Biochemist: This site on Arabidopsis RPB15.9 mixes greasy side chains with charged and polar ones, mostly along helices. How does a nanobody cover the first kind while satisfying the second?

The target sequence is: MSGEEEENAAELKIGDEFLKAKCLMNCEVSLILEHKFEQLQQVSEDPMNQVSQVFEKSLQYVKRFSRYKNPDAVRQVREILSRHQLTEFELCVLGNLCPETVEEAVAMVPSLKTKGRAHDDEAIEKMLNDLSLVKRFE

The starting nanobody is: QVQLVESGGGLVQPGGSLRLSCVDSRSISDAYRMNWYRQAPGKERELVAALLIGGLTYYADSVKGRFTISRDNAKNTVYLQMRDLKPEDTAVYYCNLKLFDPSLENPWGQGTQVTVSS

Modelled complex:
């Protein structure tokens, strides 16, 4: 008899402390870091002395992996995803990885199909279509 | 040790333009920040422009709107395009890189003179 339970990704077993965390998509972090840099330039006597290597590498990473660049598009993506009763973690996985099909979305976020949730294939497909329109008109 | 070579300085009349170049013998991709400093006679060295690895730029207030920093990775070159030059821009201009590897000293060039006078 095994002493360890087999993990089931559909149950989203990522620890209770992470289920309640506020999560940001890479594109949202990118805008926040850019805004922080702008603020630093306005208020600091020596702004470049206050910019660390960690800040610069973090900005490079999130800009490279941002799927949306326009601030209005980023806001629209958050609004679209927020209407679908997603946890913050689920929202950010979908916003960062941008699945193109229902099958991809469920593979990336198996918890969408947890019993009792309202994420049938039609709902997921509509969500993905709405996101693709934001990307097309970004 | 990495050697940086600045060029493009010279004598120019007020309102004129110059483009400074800084060539790195190795690769500017080893750096997370590229800087242009200047030092006028009797003055402290001051940062005039910086290019961050994420693409953001910084400019000192005295040059904002007139100077543009950029790079060309294929040529291992960092540029400073200077427009609407003024006598107070007269200085030796130095490029400097901040390297990813903290065990290495951040390199400086020998400088290129810019003189703005009529």
């Amino acid at each position: 008899m095994s002493g360890e339970e087999e993990e089931n990704a559909a149950e989203l077993k990522i620890g209770d402390e992470f289920l309640k965390a506020k999560c940001l998509m890479n594109c949202e972090v990118s805008l926040i870091l850019e805004h922080k840099f702008e603020q630093l330039q306005q208020v600091s006597e020596d702004p470049m002395n206050q910019v660390s290597q960690v800040f610069e590498k973090s900005l490079q990473y999130v800009k490279r992996f941002s799927r949306y660049k326009n601030p209005d598009a980023v806001r629209q993506v958050r609004e679209i995803l927020s209407r679908h009763q997603l946890t913050e973690f689920e929202l950010c996985v979908l916003g960062n990885l941008c699945p193109e099909t229902v099958e991809e979305a469920v593979a990336m976020v198996p918890s969408l199909k947890t019993k009792g949730r309202a994420h049938d294939d039609e709902a997921i497909e509509k969500m993905l279509n709405d996101l693709s329109l934001v990307k097309r008109f970004e | 040790q990495v050697q940086l070579v600045e060029s493009g300085g010279g004598l120019v009349q007020p309102g004129g333009s110059l483009r400074l170049s800084c060539v790195d013998s190795r690769s500017i991709s080893d750096a997370y920040r590229m800087n242009w400093y200047r030092q006028a006679p009797g003055k402290e060295r001051e940062l005039v422009a910086a290019l961050l690895i994420g693409g953001l730029t910084y400019y000192a207030d005295s040059v904002k709107g007139r100077f543009t920093i950029s790079r060309d990775n294929a040529k291992n070159t960092v540029y400073l395009q200077m427009r609407d030059l003024k006598p107070e821009d007269t200085a030796v201009y130095y490029c400097n890189l901040k390297l990813f590897d903290p065990s290495l000293e951040n390199p400086w060039g020998q400088g290129t003179q810019v003189t703005v006078s009529s």

Structural biologist: Every structure and binding effect here, however plausible, is computed rather than measured. Numbering runs sequentially along each chain, without an antibody scheme, and all mutations are in the binder.

Biochemist: If I53P, in CDR2, were the only difference from the start, would binding stay the same?

Structural biologist: No, it is predicted to increase, making this the current lead. Proline keeps isoleucine's contact with target Q60, while binder Y32 loses target Q53 and E56. The contacts don't explain the gain, though proline may stiffen the loop.

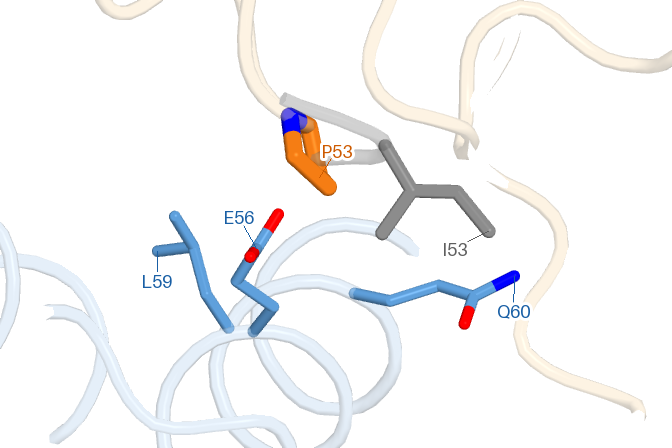
I53P with target E56, L59 and Q60, showing the old side chain in gray, the new in orange and target residues in blue. Only one of the repeated predictions is pictured each time, with dashes for its possible hydrogen bonds; the text goes by what most predictions agree on, which may be fewer bonds.

Biochemist: Could R33M, in CDR1, boost binding?

Structural biologist: No, predicted binding falls sharply. Arginine lies against target M48 and forms a salt bridge with target E56. Uncharged methionine cannot make that bridge, and the variant has no reliable placement.

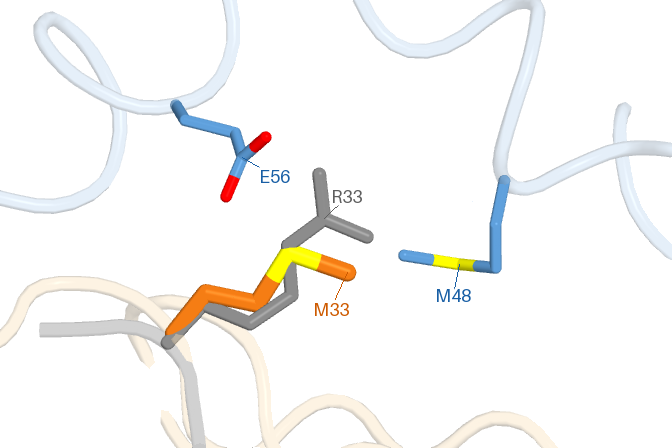
R33M laid onto the earlier design's pose, with target M48 and E56.

Biochemist: Could R33K weaken the interaction?

Structural biologist: Yes, a large loss is expected, again without a trustworthy pose. Lysine keeps the charge, so this lead may depend on arginine's reach or its branched, hydrogen-bonding tip.

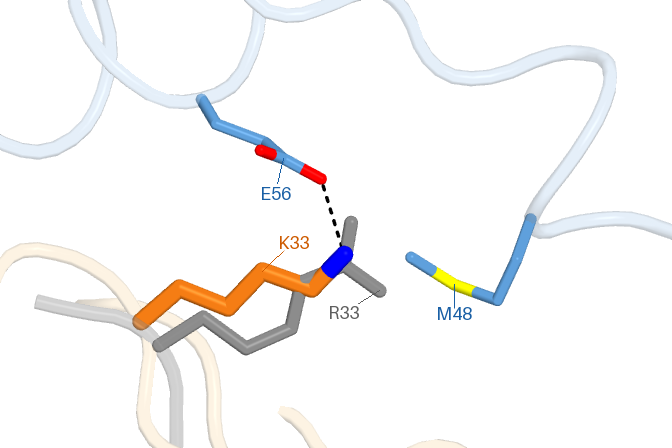
R33K with target M48 and E56.

Biochemist: Is the R33Q version a better binder than the current lead?

Structural biologist: No, it is modelled as far poorer, with an uncertain binding mode. Glutamine offers hydrogen bonds, but is shorter and has no charge to pair with target E56.

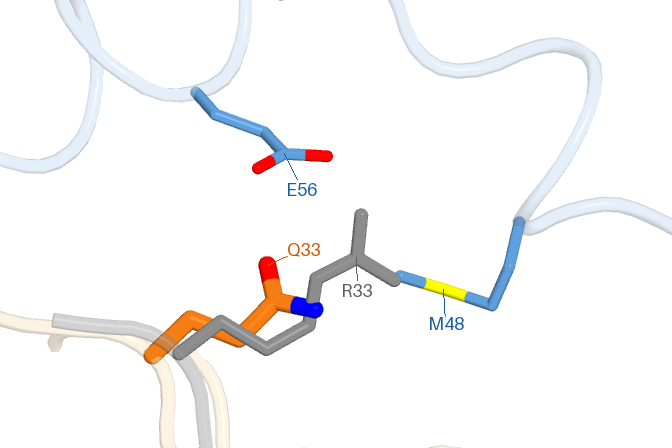
R33Q with target M48 and E56.

Biochemist: Would I regret ordering R33F?

Structural biologist: Probably; computed binding gets much worse, and no convincing complex emerges. A ring might suit target M48, but cannot replace the salt bridge. The lead keeps R33.

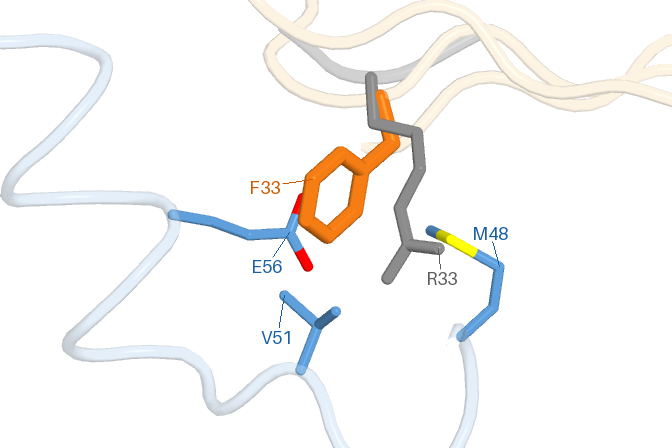
R33F laid onto the earlier design's pose, with target M48, V51 and E56.

Biochemist: Is G54S, in CDR2, affinity-enhancing, affinity-reducing or neutral?

Structural biologist: Enhancing, by prediction, and it joins the lead. Glycine only grazes target K63. Serine makes backbone hydrogen bonds with target E56 and K63, bonds further to E56 and rests against target L59. Binder Y32 also gains target S52, Q53 and E56.

These gains apparently outweigh the losses: binder R33 gives up its salt bridge, binder L52 leaves target M48, and binder P53 leaves target Q60.

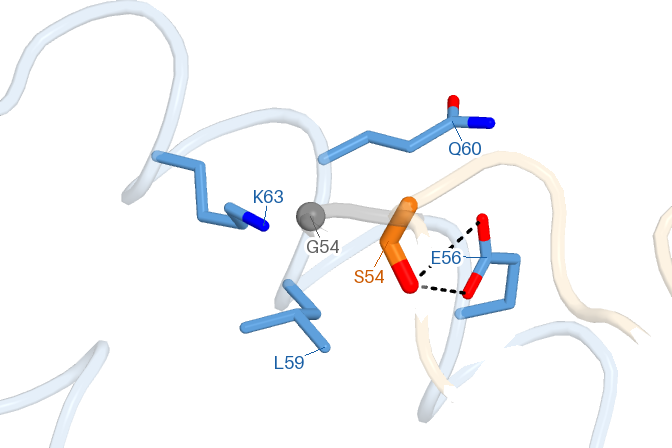
G54S with target E56, L59, Q60 and K63.

Biochemist: With F100T, in CDR3, as this round's only change, would binding remain the same?

Structural biologist: No, modelled binding increases, so it is carried forward. Phenylalanine leans on target Q53, E56 and K57. Threonine still meets Q53 and K57 and adds a backbone hydrogen bond to Q53. A small polar residue may suit this polar patch better, even though binder Y32 loses target S52 and E56.

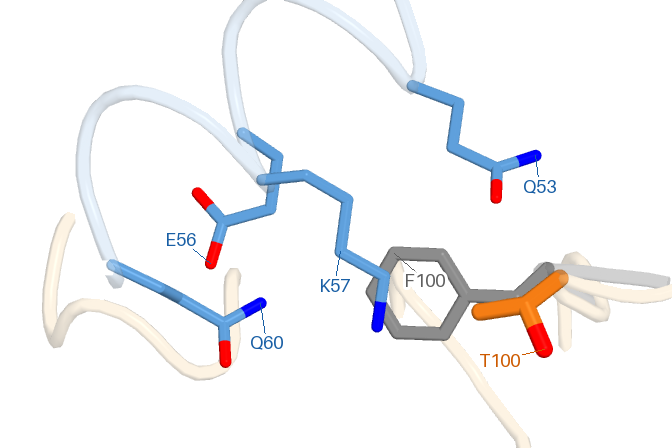
F100T with target Q53, E56, K57 and Q60.

Biochemist: Could Y32F, in CDR1, strengthen binding?

Structural biologist: No, it is expected to stay level, so the lead stands. Either ring touches target Q53, suggesting that the hydroxyl contributes little. Binder L56 loses target F55 at no evident cost.

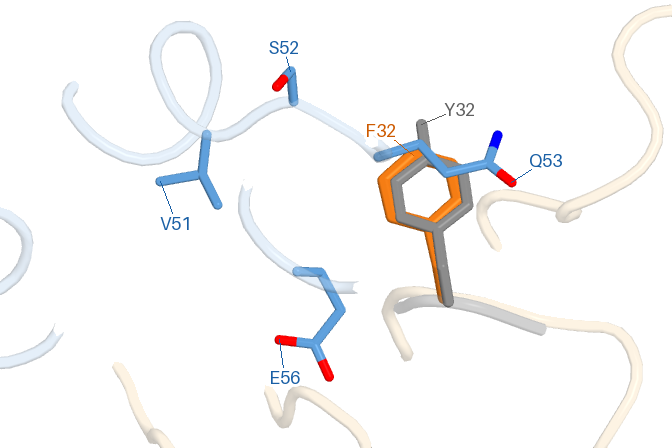
Y32F with target V51, S52, Q53 and E56.

Biochemist: Could Y32W weaken the interaction?

Structural biologist: Unlikely; it is predicted to strengthen it, and this becomes the current lead. Tyrosine reaches only target Q53, whereas tryptophan spans S52, Q53 and E56. Its broader ring plausibly more than compensates for binder L52 losing target F37.

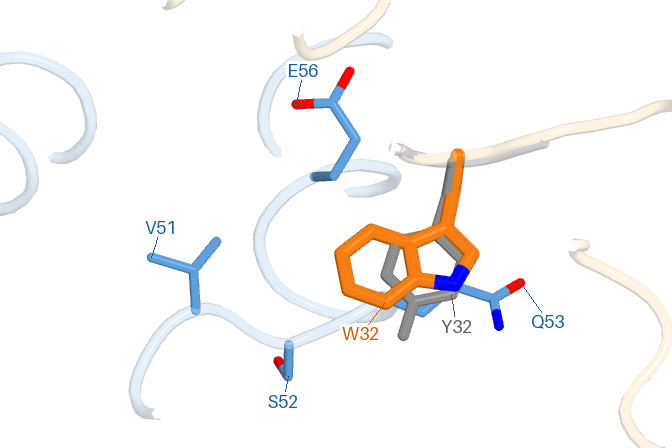
Y32W with target V51, S52, Q53 and E56.

Biochemist: Does Y58L, in CDR2, make a better binder than the current lead?

Structural biologist: No, a far poorer one is predicted. Tyrosine sits against target P47 and M48. Leucine keeps both and adds target F37 and Q41, so the contacts alone don't explain the drop. Perhaps a flat ring fits against proline and methionine better than a branched chain.

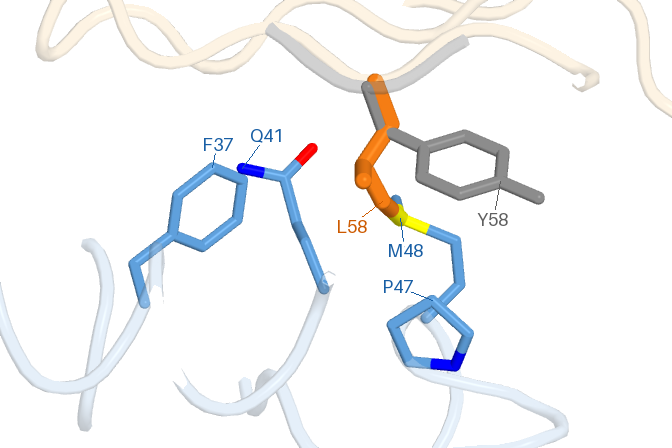
Y58L with target F37, Q41, P47 and M48.

Biochemist: Is Y58P something I'd regret ordering?

Structural biologist: Probably; modelled binding drops steeply. Proline keeps target M48 but trades P47 for F37, and binder R33 stops packing against M48. Binder W32 gains a hydrogen bond to target Q53, and binder L52 and S54 reach target V51 and Q60 respectively. Losing the aromatic ring or constraining the backbone may cost more. The lead retains Y58.

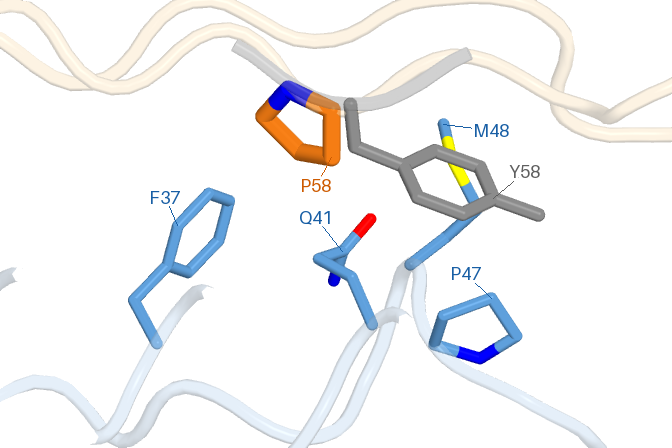
Y58P with target F37, Q41, P47 and M48.

Biochemist: How would you classify R33M on the current lead?

Structural biologist: Neutral in predicted affinity, so arginine stays. Here arginine touches target M48 and hydrogen-bonds to its backbone. Methionine instead nestles against target M48 and V51, while binder A50 gains M48 and binder L52 gains target F37 and M48. The salt bridge is already absent after G54S, which may explain why this mutation is now tolerated, though other positions have changed too.

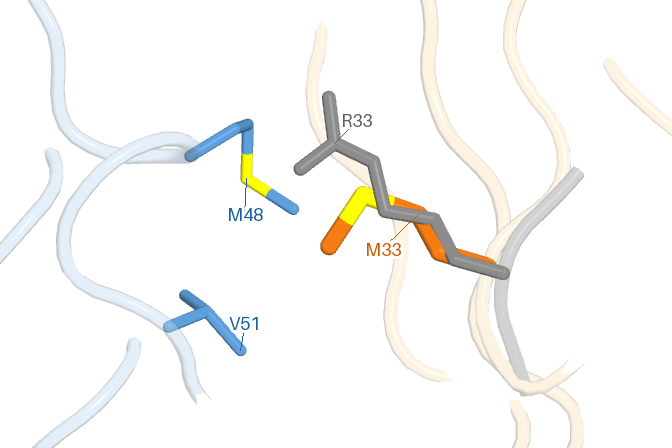
R33M with target M48 and V51.

Biochemist: If P53R were the only difference, would binding hold steady?

Structural biologist: No, it is computed to decrease, so proline remains. Proline now rests on target E56. Arginine makes a backbone hydrogen bond there and touches target Q60, while binder L52 regains target F37. A decline despite those additions fits the idea that proline's rigidity helps.

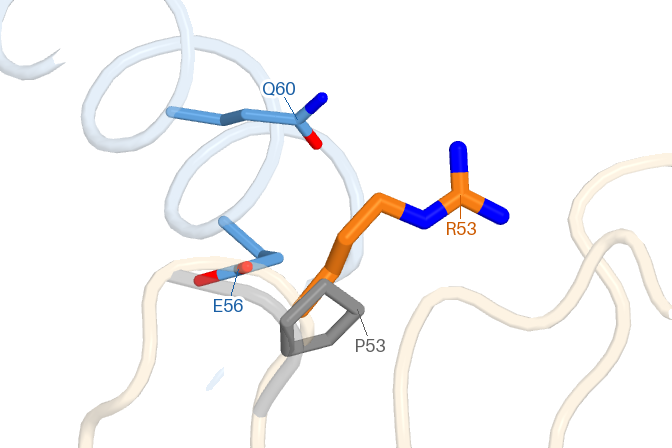
P53R with target E56 and Q60.

Biochemist: Could L56Y, in CDR2, boost binding?

Structural biologist: No, a large reduction is predicted, and leucine stays. Tyrosine preserves leucine's contacts with target F37 and L59, adding packing and a hydrogen bond with target E34. Binder A50 gains target M48, and binder L52 gains target F37 and M48. These contacts leave the loss unexplained, though a bulkier, more polar group may fit this greasy spot poorly.

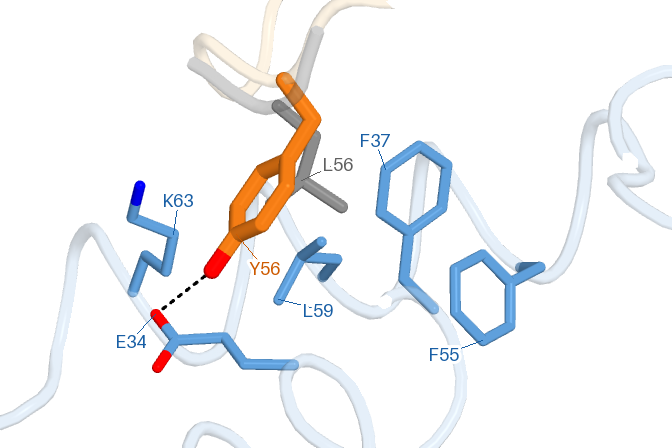
L56Y with target E34, F37, F55, L59 and K63.

Biochemist: Could S54L weaken the interaction?

Structural biologist: Yes, severely in the predictions, with no dependable pose, so serine is kept. Serine sits against target L59 and bonds with target E56 and K63. Leucine lacks the hydroxyl and may be too large to allow that close approach.

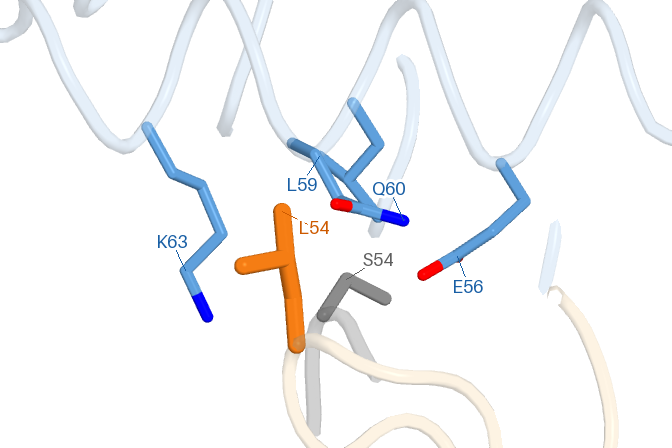
S54L laid onto the earlier design's pose, with target E56, L59, Q60 and K63.

Biochemist: Is the version with L52M, in CDR2, a better binder than the current lead?

Structural biologist: No, they are predicted to be on par, and the lead is unchanged. Leucine touches target E56, and methionine additionally reaches target F37 and M48. Binder P53 gains target Q60, while binder T100 touches and hydrogen-bonds to target K57. The cost of ordering a flexible methionine may offset those gains.

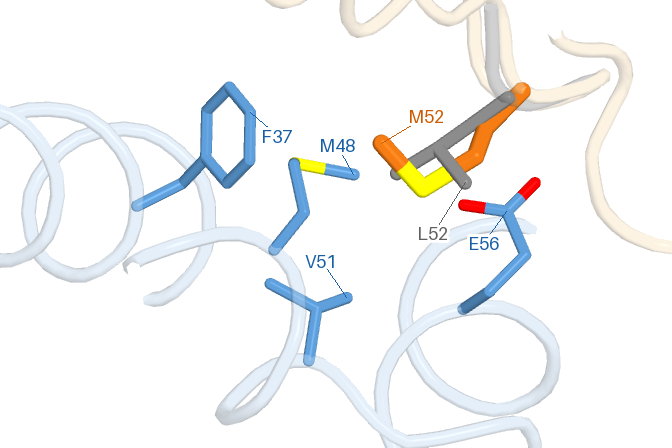
L52M with target F37, M48, V51 and E56.

Biochemist: Which design comes out best overall?

Structural biologist: Y32W/I53P/G54S/F100T, which has a confidently modelled interface and is predicted to bind far better than the start.

Its sequence is: QVQLVESGGGLVQPGGSLRLSCVDSRSISDAWRMNWYRQAPGKERELVAALLPSGLTYYADSVKGRFTISRDNAKNTVYLQMRDLKPEDTAVYYCNLKLTDPSLENPWGQGTQVTVSS

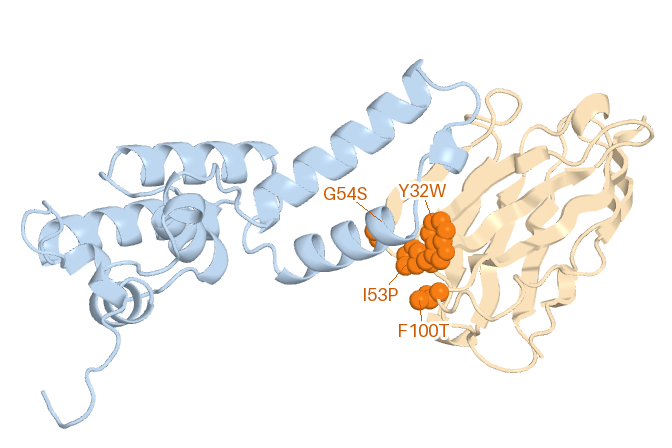
The whole final complex, with the target pale blue, the binder pale orange and side chains that differ from the start as orange spheres.

Biochemist: So what does this target want from a binder?

Structural biologist: On the greasy patch, the predictions favor binder Y58's ring against target P47 and M48, and binder L56's compact hydrocarbon chain against target F37 and L59. Binder R33 and framework L47 also cover target M48.

Along the polar stretch, they favor small hydrogen-bonding residues: binder S54 at target E56 and K63, and binder T100 at target Q53. They also prefer a broad tryptophan at binder position 32 and a rigid proline at 53.

They argue against leucine at binder position 54, tyrosine at 56, leucine or proline at 58, and arginine at 53, and against replacing R33 while it forms a salt bridge with target E56. Extra contacts alone do not reliably improve predicted binding.